A tryptophan on a strand of an archaeal Rieske domain-containing protein offers an antibody a broad aromatic surface, flanked by histidine-bearing loops and a loop rich in nonpolar side chains. The binder considered here is an antibody Fv modelled against this site. All structures and effects on binding described below are inferred by computation, and none is measured.

Target sequence: MSQERATGPQEIKVAEPNEIMDGGSKIIQVQGRNIALFRVKDQYFAISNNCLHRGGPLGEGEVRNYEVTCPWHGWKYNLLDGSFSLIPTLKVKTYPVKVEPEGIFIEA

Starting design: VH: EVQLVESGGGLVQPGGSLRLSCAASGFTLRFYVIHWVRQAPGKGLEWVGLILPELSLIIYDPKFQDRATISADNSKNTAYLQMNSLRAEDTAVYYCARLDVNDSDYWGQGTLVTVSS VL: DIQMTQSPSSLSASVGDRVTITCRASRDISNYLNWYQQKPGKAPKVLIYYNNNLEEGVPSRFSGSGSGTDYTLTISSLQPEDFATYYCLQYGGDRYTFGQGTKVEIK

Folding the sequences together gives this model.
């Protein structure tokens, strides 16, 4: 008798279709990870919810021009690649998002 | 009101050293990237380096790496540029700037450094 | 690390002309590039950030375009107040680098 185990990233449903309004966001707990999911012009972006400045909640931040502003000290992040906008080589982790008829999925 | 004021310029002999100050008001300097930029008379803008005090992150243009030191004193809300081994070609107006590169920029008025014998 | 080549170094144009200024990076900077205007005796002023986002209060005759290593500032109809020197600034690597500048003279 043998068992096979999945060793790659898993697709995890994190939102219903249209649950998140345009310009809106949802903070998600996935396997102990704190992730912010954003919707901008029917595109979805998932990044770590933790700002590089002491873990401020990016999912509570204002979104403008595909950029989120941390509500604590105003550090801004590019939603496309997670880059800290002032020094773009510093990044928060991003997660691939898959949009399906059944919902919104993240590869974690 | 966000303001940056440079000081510490003046006449310096070749081979000398100078420390420039960038006093900030209207914001807490520690949480922002502060740039040093210079412009020789009649020439273009030249980036010297940056500091982000909250992360203890300092980055220099390689041209200045061996003879420039950027620092900040958070209790005085002030950034500094120390330049050593000065040469005639270091004659320039030196600016400090908060470059919010996807929003408004804030520049000081600059301080002139003249290196001559 | 990243070298910027800005061209032309200077140009003369008439009011109403379309003006194009280019910057080329030595490697991909992923749209991390701003455009600045500097008038004599003044600090630089940002016109466009992140390649193609117009700064608030900047006239719509200014636009940015390009990708990868090649970027362009366009002034669609040059006005007398556009006499200035223009700089690109890349921040796609660890370091910031200005282009050499383009002096625009109105004739």
């Amino acid at each position: 008798m043998s068992q096979e185990r999945a060793t790659g990233p898993q697709e995890i449903k994190v939102a219903e279709p249209n649950e998140i309004m345009d310009g809106g966001s949802k903070i998600i707990q996935v396997q102990g990870r704190n992730i912010a999911l954003f919707r901008v012009k029917d595109q979805y972006f998932a990044i770590s919810n933790n700002c590089l400045h002491r873990g401020g909640p990016l999912g509570e931040g204002e979104v403008r021009n595909y950029e989120v502003t941390c509500p604590w000290h105003g550090w801004k992040y590019n939603l496309l690649d997670g880059s800290f906008s002032l020094i773009p080589t510093l990044k928060v982790k991003t997660y691939p998002v898959k949009v399906e008829p059944e919902g919104i999925f993240i590869e974690a | 009101e966000v303001q940056l004021v440079e000081s510490g310029g003046g006449l310096v002999q070749p081979g000398g050293s100078l420390r420039l100050s960038c006093a900030a008001s209207g914001f807490t300097l520690r949480f922002y990237v502060i740039h040093w930029v210079r412009q020789a008379p009649g020439k273009g803008l030249e980036w010297v380096g940056l500091i982000l005090p909250e992360l203890s992150l300092i980055i220099y243009d390689p041209k200045f790496q061996d003879r420039a030191t950027i620092s900040a004193d958070n209790s005085k809300n002030t950034a500094y540029l120390q330049m050593n081994s000065l040469r005639a070609e270091d004659t320039a107006v030196y600016y400090c700037a908060r470059l919010d590169v996807n929003d408004s920029d804030y520049w000081g008025q600059g301080t002139l450094v003249t290196v001559s014998s | 690390d990243i070298q910027m080549t800005q061209s032309p170094s200077s140009l003369s144009a008439s009011v109403g002309d379309r003006v194009t200024i280019t910057c080329r990076a030595s490697r991909d900077i992923s749209n991390y590039l701003n455009w600045y205007q500097q008038k004599p005796g003044k600090a630089p002023k940002v016109l466009i950030y992140y390649n193609n986002n117009l700064e608030e209060g900047v006239p719509s005759r200014f636009s940015g375009s390009g990708s990868g290593t090649d970027y362009t500032l366009t002034i669609s109809s040059l006005q007398p107040e556009d006499f200035a020197t223009y700089y690109c600034l890349q921040y796609g690597g660890d370091r910031y680098t200005f282009g050499q500048g383009t002096k625009v003279e109105i004739k």

Binder residues carry H: or L: for the heavy or light chain, target residues have no prefix, and numbering is sequential along each chain. At the outset, the first two heavy-chain loops cover W75 and its neighbours, CDR-H3 reaches E67, S85 and L86, and the light chain meets N78 and P88. Each variant is made from, and compared with, the working design, the best found so far.

The first variant combines L:Y49->H and L:Y50->F, replacing tyrosines that hydrogen-bond to N65 and N78, respectively. Predicted binding is about the same, so the starting design stays. Neither new residue keeps a steady contact, suggesting that these bonds contribute little.

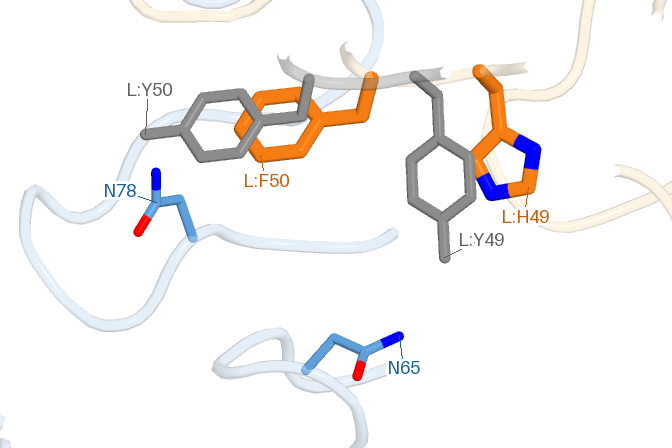
L:Y49->H and L:Y50->F near N65 and N78, with old side chains gray, new ones orange and target residues blue. Only one of the repeated predictions is pictured each time, with dashes for its possible hydrogen bonds; the description keeps to bonds found in a majority of the models.

In CDR-H1, H:F31->V removes a ring that rests against H53 and H73, at a position whose backbone hydrogen-bonds to W75. The prediction hardly moves, and phenylalanine is retained. Valine keeps only the backbone bond, so the ring appears dispensable.

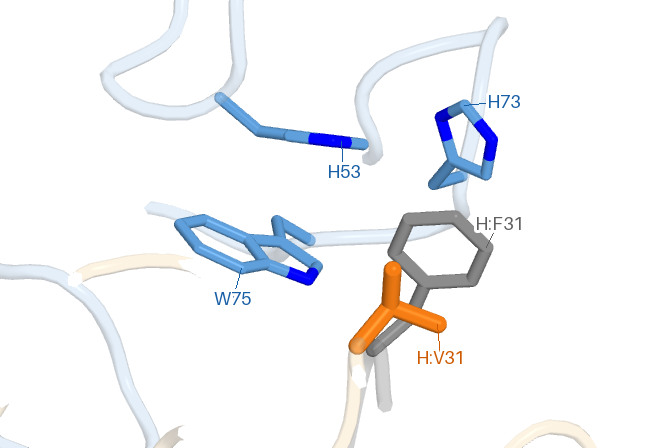
H:F31->V beside H53, H73 and W75.

L:Y91->L replaces a CDR-L3 tyrosine lying against P88. The modelled interaction gets stronger, and this becomes the working design. Leucine only grazes P88, but H:D100 gains a salt bridge to K76 and a hydrogen bond to S85, while H:L52 reaches I87. A smaller side chain may let neighbouring loops settle closer.

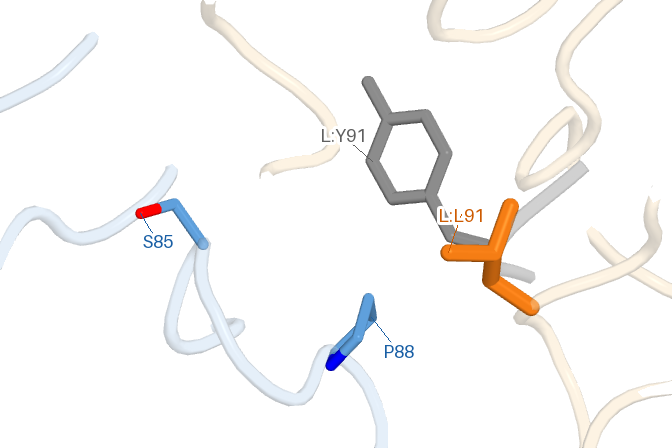
L:Y91->L with S85 and P88.

Next, H:D103->E lengthens a CDR-H3 acid paired with K76, and L:Y96->W enlarges a CDR-L3 ring skimming L86, I87 and P88. The pair comes out level in the prediction and is set aside. Tryptophan remains marginal, the glutamate approaches the like-charged E67, and H:D100 loses its salt bridge, with no evident net cost.

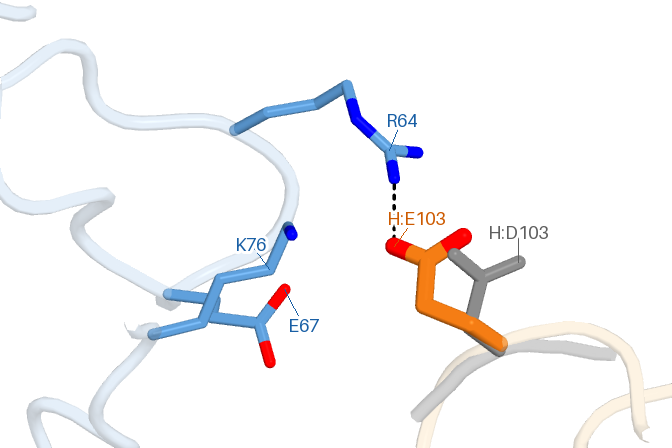
H:D103->E among R64, E67 and K76.

H:Y32->I changes a CDR-H1 residue brushing L86, while H:L52->F changes a CDR-H2 leucine nestled against W75, F84 and I87. This variant is a poorer predicted binder. Isoleucine makes no steady contact and phenylalanine keeps the leucine's partners, but H:F31 loses H73 and its backbone bond, and H:E54 leaves W75. Extra bulk at H:52 may displace these neighbours, although either substitution could be responsible.

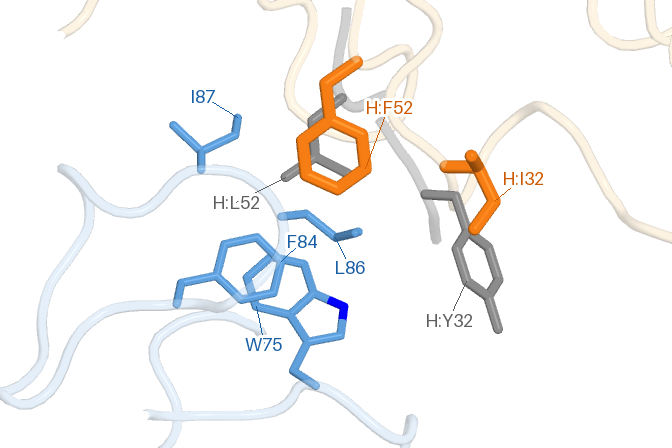
H:L52->F and H:Y32->I with W75, F84, L86 and I87.

L:L91->F returns a ring to the position where leucine lightly touches P88. The result is predicted to bind worse. Phenylalanine sits against the proline, but H:D100 and H:V101 lose their hydrogen bonds to S85. Taken with the original tyrosine, this suggests that an aromatic residue here hinders the seating of CDR-H3.

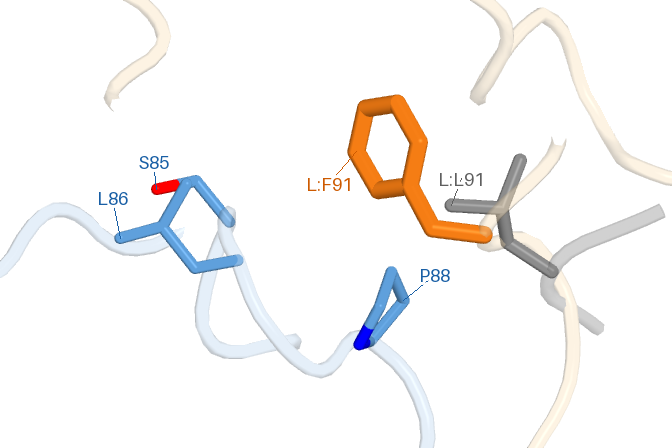
L:L91->F near S85, L86 and P88.

In CDR-H3, H:L99->Y replaces a leucine in glancing contact with L86. It comes out behind in the prediction. Tyrosine touches L86 just as faintly, so the contacts do not explain the loss.

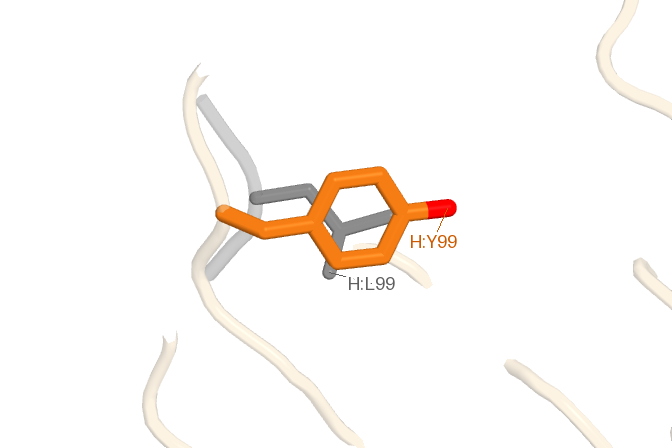
The substitution H:L99->Y.

H:F31->T alters the residue contacting H73 and W75, and H:N102->E replaces a CDR-H3 amide hydrogen-bonded to E67. The modelled interaction gets weaker. Threonine preserves the backbone bond to W75, but glutamate puts a negative charge beside E67; H:L52 also loses F84, and H:D100 its salt bridge. Repulsion is a plausible cause, though it is not tested alone.

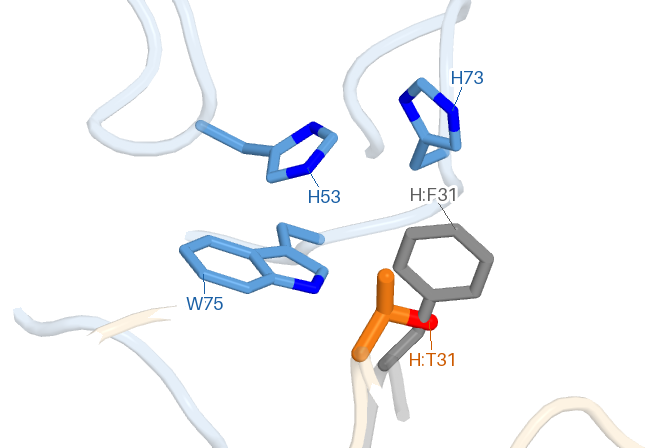
H:F31->T with H53, H73 and W75.

H:F31->N revisits that position alongside H:L52->K, which replaces the leucine against W75, F84 and I87. Predicted binding is far worse. No reliable arrangement of the complex emerges, so new contacts cannot be read. Burying a charged lysine in this nonpolar patch would probably be costly, and the asparagine may contribute.

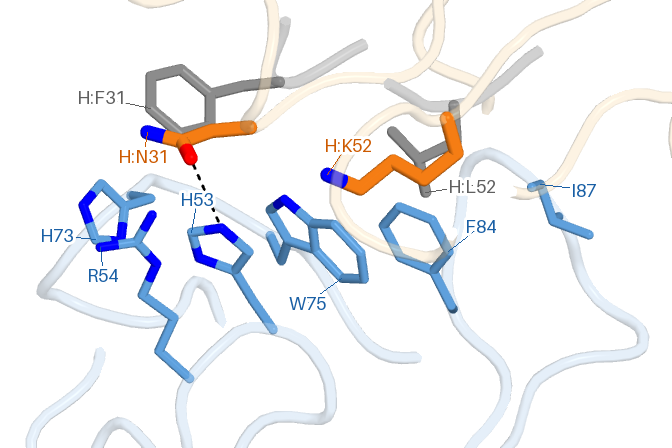
H:L52->K and H:F31->N with H53, H73, W75, F84 and I87.

H:L57->I reshapes a CDR-H2 contact with I87, while H:N102->S shortens the residue bonded to E67. The variant is a better predicted binder, and both substitutions enter the working design. Isoleucine still meets I87, and serine hydrogen-bonds to both E67 and S85. A compact hydroxyl seems to suit this polar space, though the credit cannot be divided.

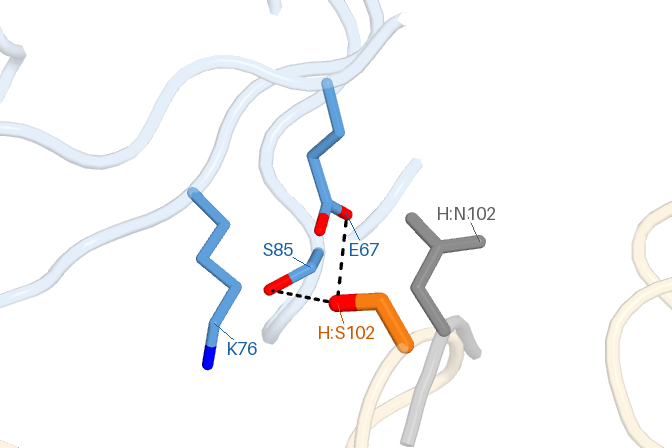
H:N102->S among E67, K76 and S85.

L:Y50->F and L:Y96->F remove hydroxyls from rings that now only skim N78 and the L86 to P88 stretch, respectively. Modelled binding is essentially unchanged, and neither is kept. Both rings remain peripheral, which may explain the tolerance; elsewhere L:D94 gains a bond to T89 and H:D100 loses packing against S85.

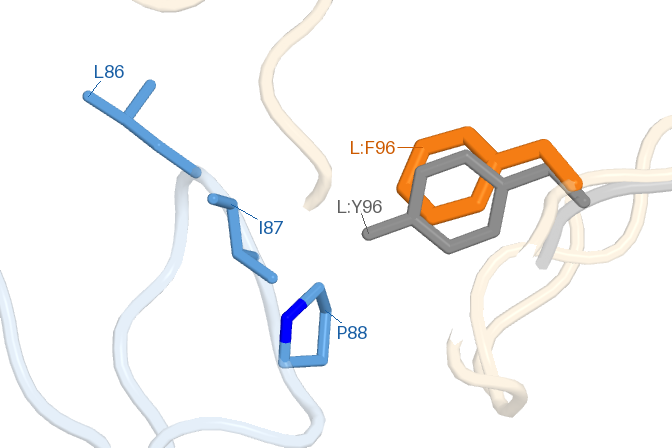
L:Y96->F beside L86, I87 and P88.

H:S102->Q replaces the serine bridging E67 and S85, and L:Y32->I replaces a CDR-L1 tyrosine that lies on P88 and hydrogen-bonds to N78, D81 and S83. Together they are predicted to bind worse. Both new residues touch the target without those hydrogen bonds, so a poorer polar fit at either position could account for it.

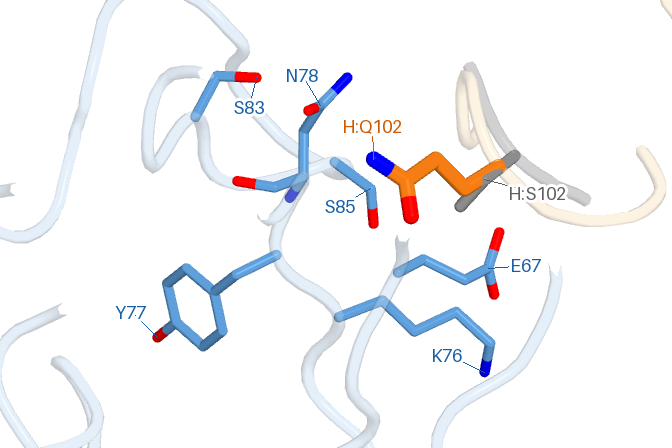
H:S102->Q near E67, K76, N78 and S85.

H:L52->Y changes the leucine against W75, F84 and I87, while H:S102->T adds a methyl group to the bridging serine. The variant falls far behind in the prediction. Tyrosine keeps the same partners, and threonine bonds to E67 but no longer to S85. H:F31 and H:E54 lose the same contacts as with phenylalanine at H:52, supporting the inference that a ring crowds this position.

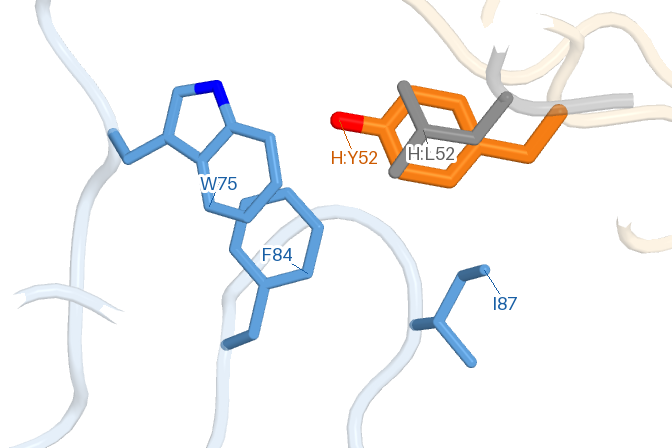
H:L52->Y against W75, F84 and I87.

H:D100->M replaces an aspartate that bonds to S85 and touches L86, and L:Y32->Q replaces the tyrosine bonded to N78, D81 and S83. The modelled interaction gets much weaker. Methionine retains only L86, and glutamine only P88. Losing polar anchors on both chains at once is a likely reason.

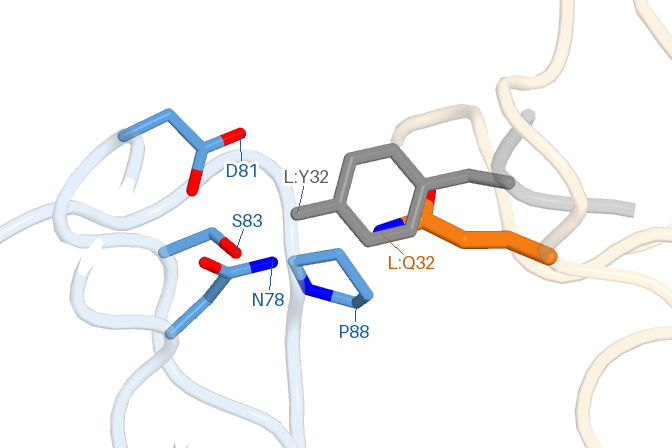
L:Y32->Q with N78, D81, S83 and P88.

L:Y32->F strips the hydroxyl from that same tyrosine, and H:V101->L enlarges a residue that touches S85 and P88 and pairs backbone to backbone with S85. The prediction is about even, leaving the working design as it is. Leucine keeps the valine's contacts, phenylalanine lies against S83 and P88 without hydrogen bonds, and L:L91 closes on P88. The ring at L:32 may therefore matter more than its hydroxyl, unless the leucine compensates.

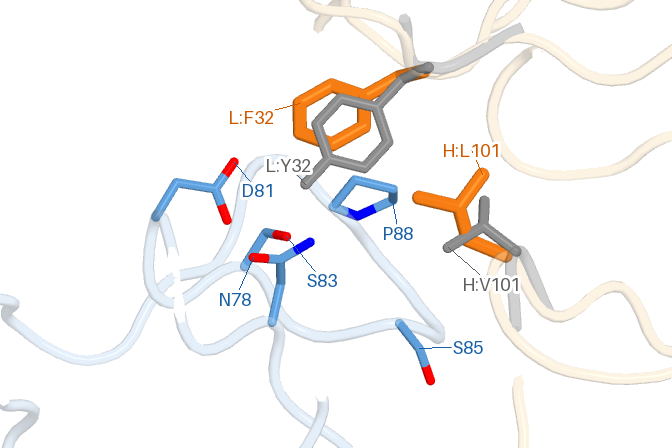
L:Y32->F and H:V101->L near N78, D81, S83, S85 and P88.

H:V33->A trims a CDR-H1 valine resting on L86 and I87, and L:N53->R replaces a CDR-L2 asparagine with no steady partner. The pair comes out ahead in the prediction and is carried forward. Alanine scarcely reaches L86 and H:L52 loses W75, but arginine forms a salt bridge with E67 and a hydrogen bond to the N65 backbone. The new charge pairing plausibly outweighs the lost packing, although alanine could also help.

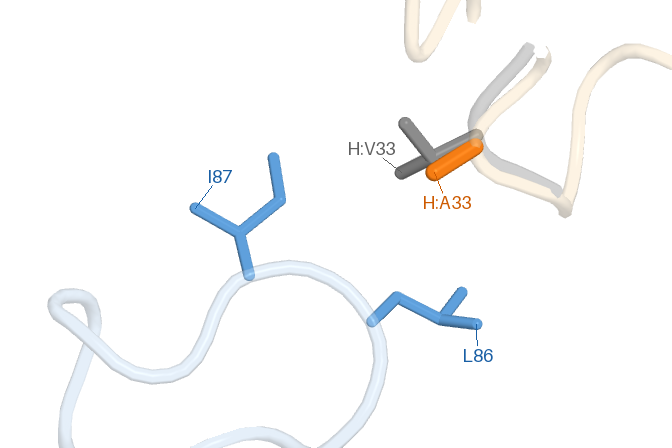
H:V33->A beside L86 and I87.

H:V101->T puts a hydroxyl on the residue against S85 and P88, while L:E55->D shortens a CDR-L2 acid lacking steady contact. Predicted binding holds level, and neither is adopted. Threonine adds a bond to the S85 backbone, perhaps offset by reduced packing on that serine, and the aspartate remains unengaged.

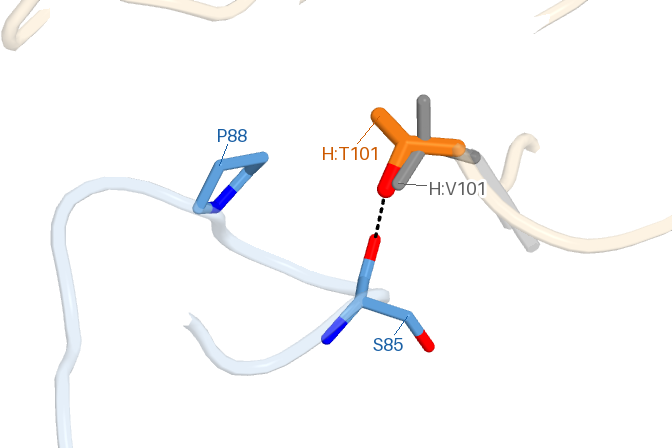
H:V101->T with S85 and P88.

H:L55->W enlarges a CDR-H2 leucine lying on W75, and H:D100->S shortens the aspartate bonded to S85. This is a far poorer predicted binder. Tryptophan spreads across the target's L52, W75 and L90, but serine keeps only L86. Both variants that replace H:D100 lose its S85 bond and fare badly, which points to the aspartate without isolating it.

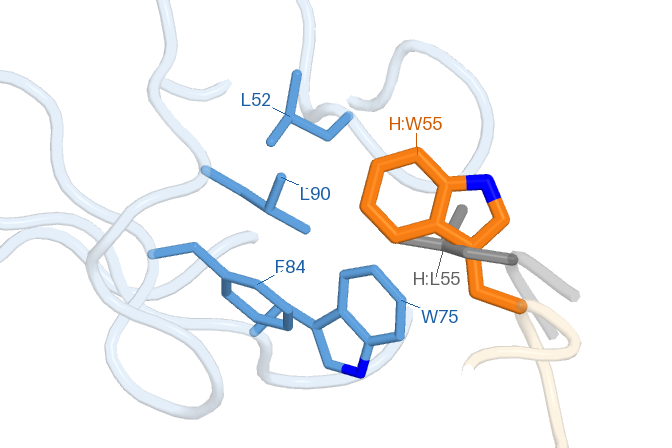
H:L55->W among the target's L52, W75, F84 and L90.

The best design overall carries L:Y91->L, H:L57->I, H:N102->S, H:V33->A and L:N53->R. It is predicted to bind far better than the starting design, and its interface is modelled with confidence.

Final design: VH: EVQLVESGGGLVQPGGSLRLSCAASGFTLRFYAIHWVRQAPGKGLEWVGLILPELSIIIYDPKFQDRATISADNSKNTAYLQMNSLRAEDTAVYYCARLDVSDSDYWGQGTLVTVSS VL: DIQMTQSPSSLSASVGDRVTITCRASRDISNYLNWYQQKPGKAPKVLIYYNNRLEEGVPSRFSGSGSGTDYTLTISSLQPEDFATYYCLQLGGDRYTFGQGTKVEIK

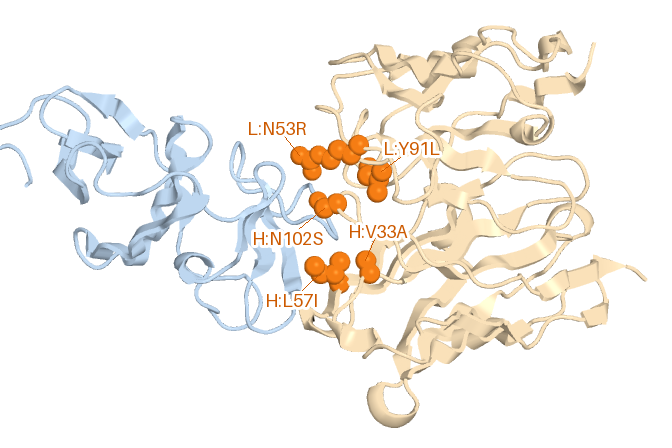
The whole final complex, with the target pale blue, the binder pale orange and side chains that differ from the start as orange spheres.

The predictions favor a binder that seats CDR-H3 closely against S85, with aspartate at H:100, a backbone hydrogen bond from H:101, and a small serine at H:102 facing E67. Complementary charges surround this core: L:R53 meets E67, H:D103 meets K76, and H:E54 meets R54. Aliphatic residues at H:52, H:55 and H:57 suit the patch formed by W75, F84 and I87. Near P88, the preference appears to be an aromatic ring at L:32 but leucine at L:91, while L:49, L:50 and L:96 tolerate the changes tried.

The predictions disfavor aromatic residues at L:91 and tyrosine at H:99. On the less certain evidence of paired substitutions, they also argue against a ring or a charge at H:52, anything larger than serine at H:102, and removal of H:D100. On this surface, added bulk tends to be a poor trade when it costs the hydrogen bonds to S85 or W75.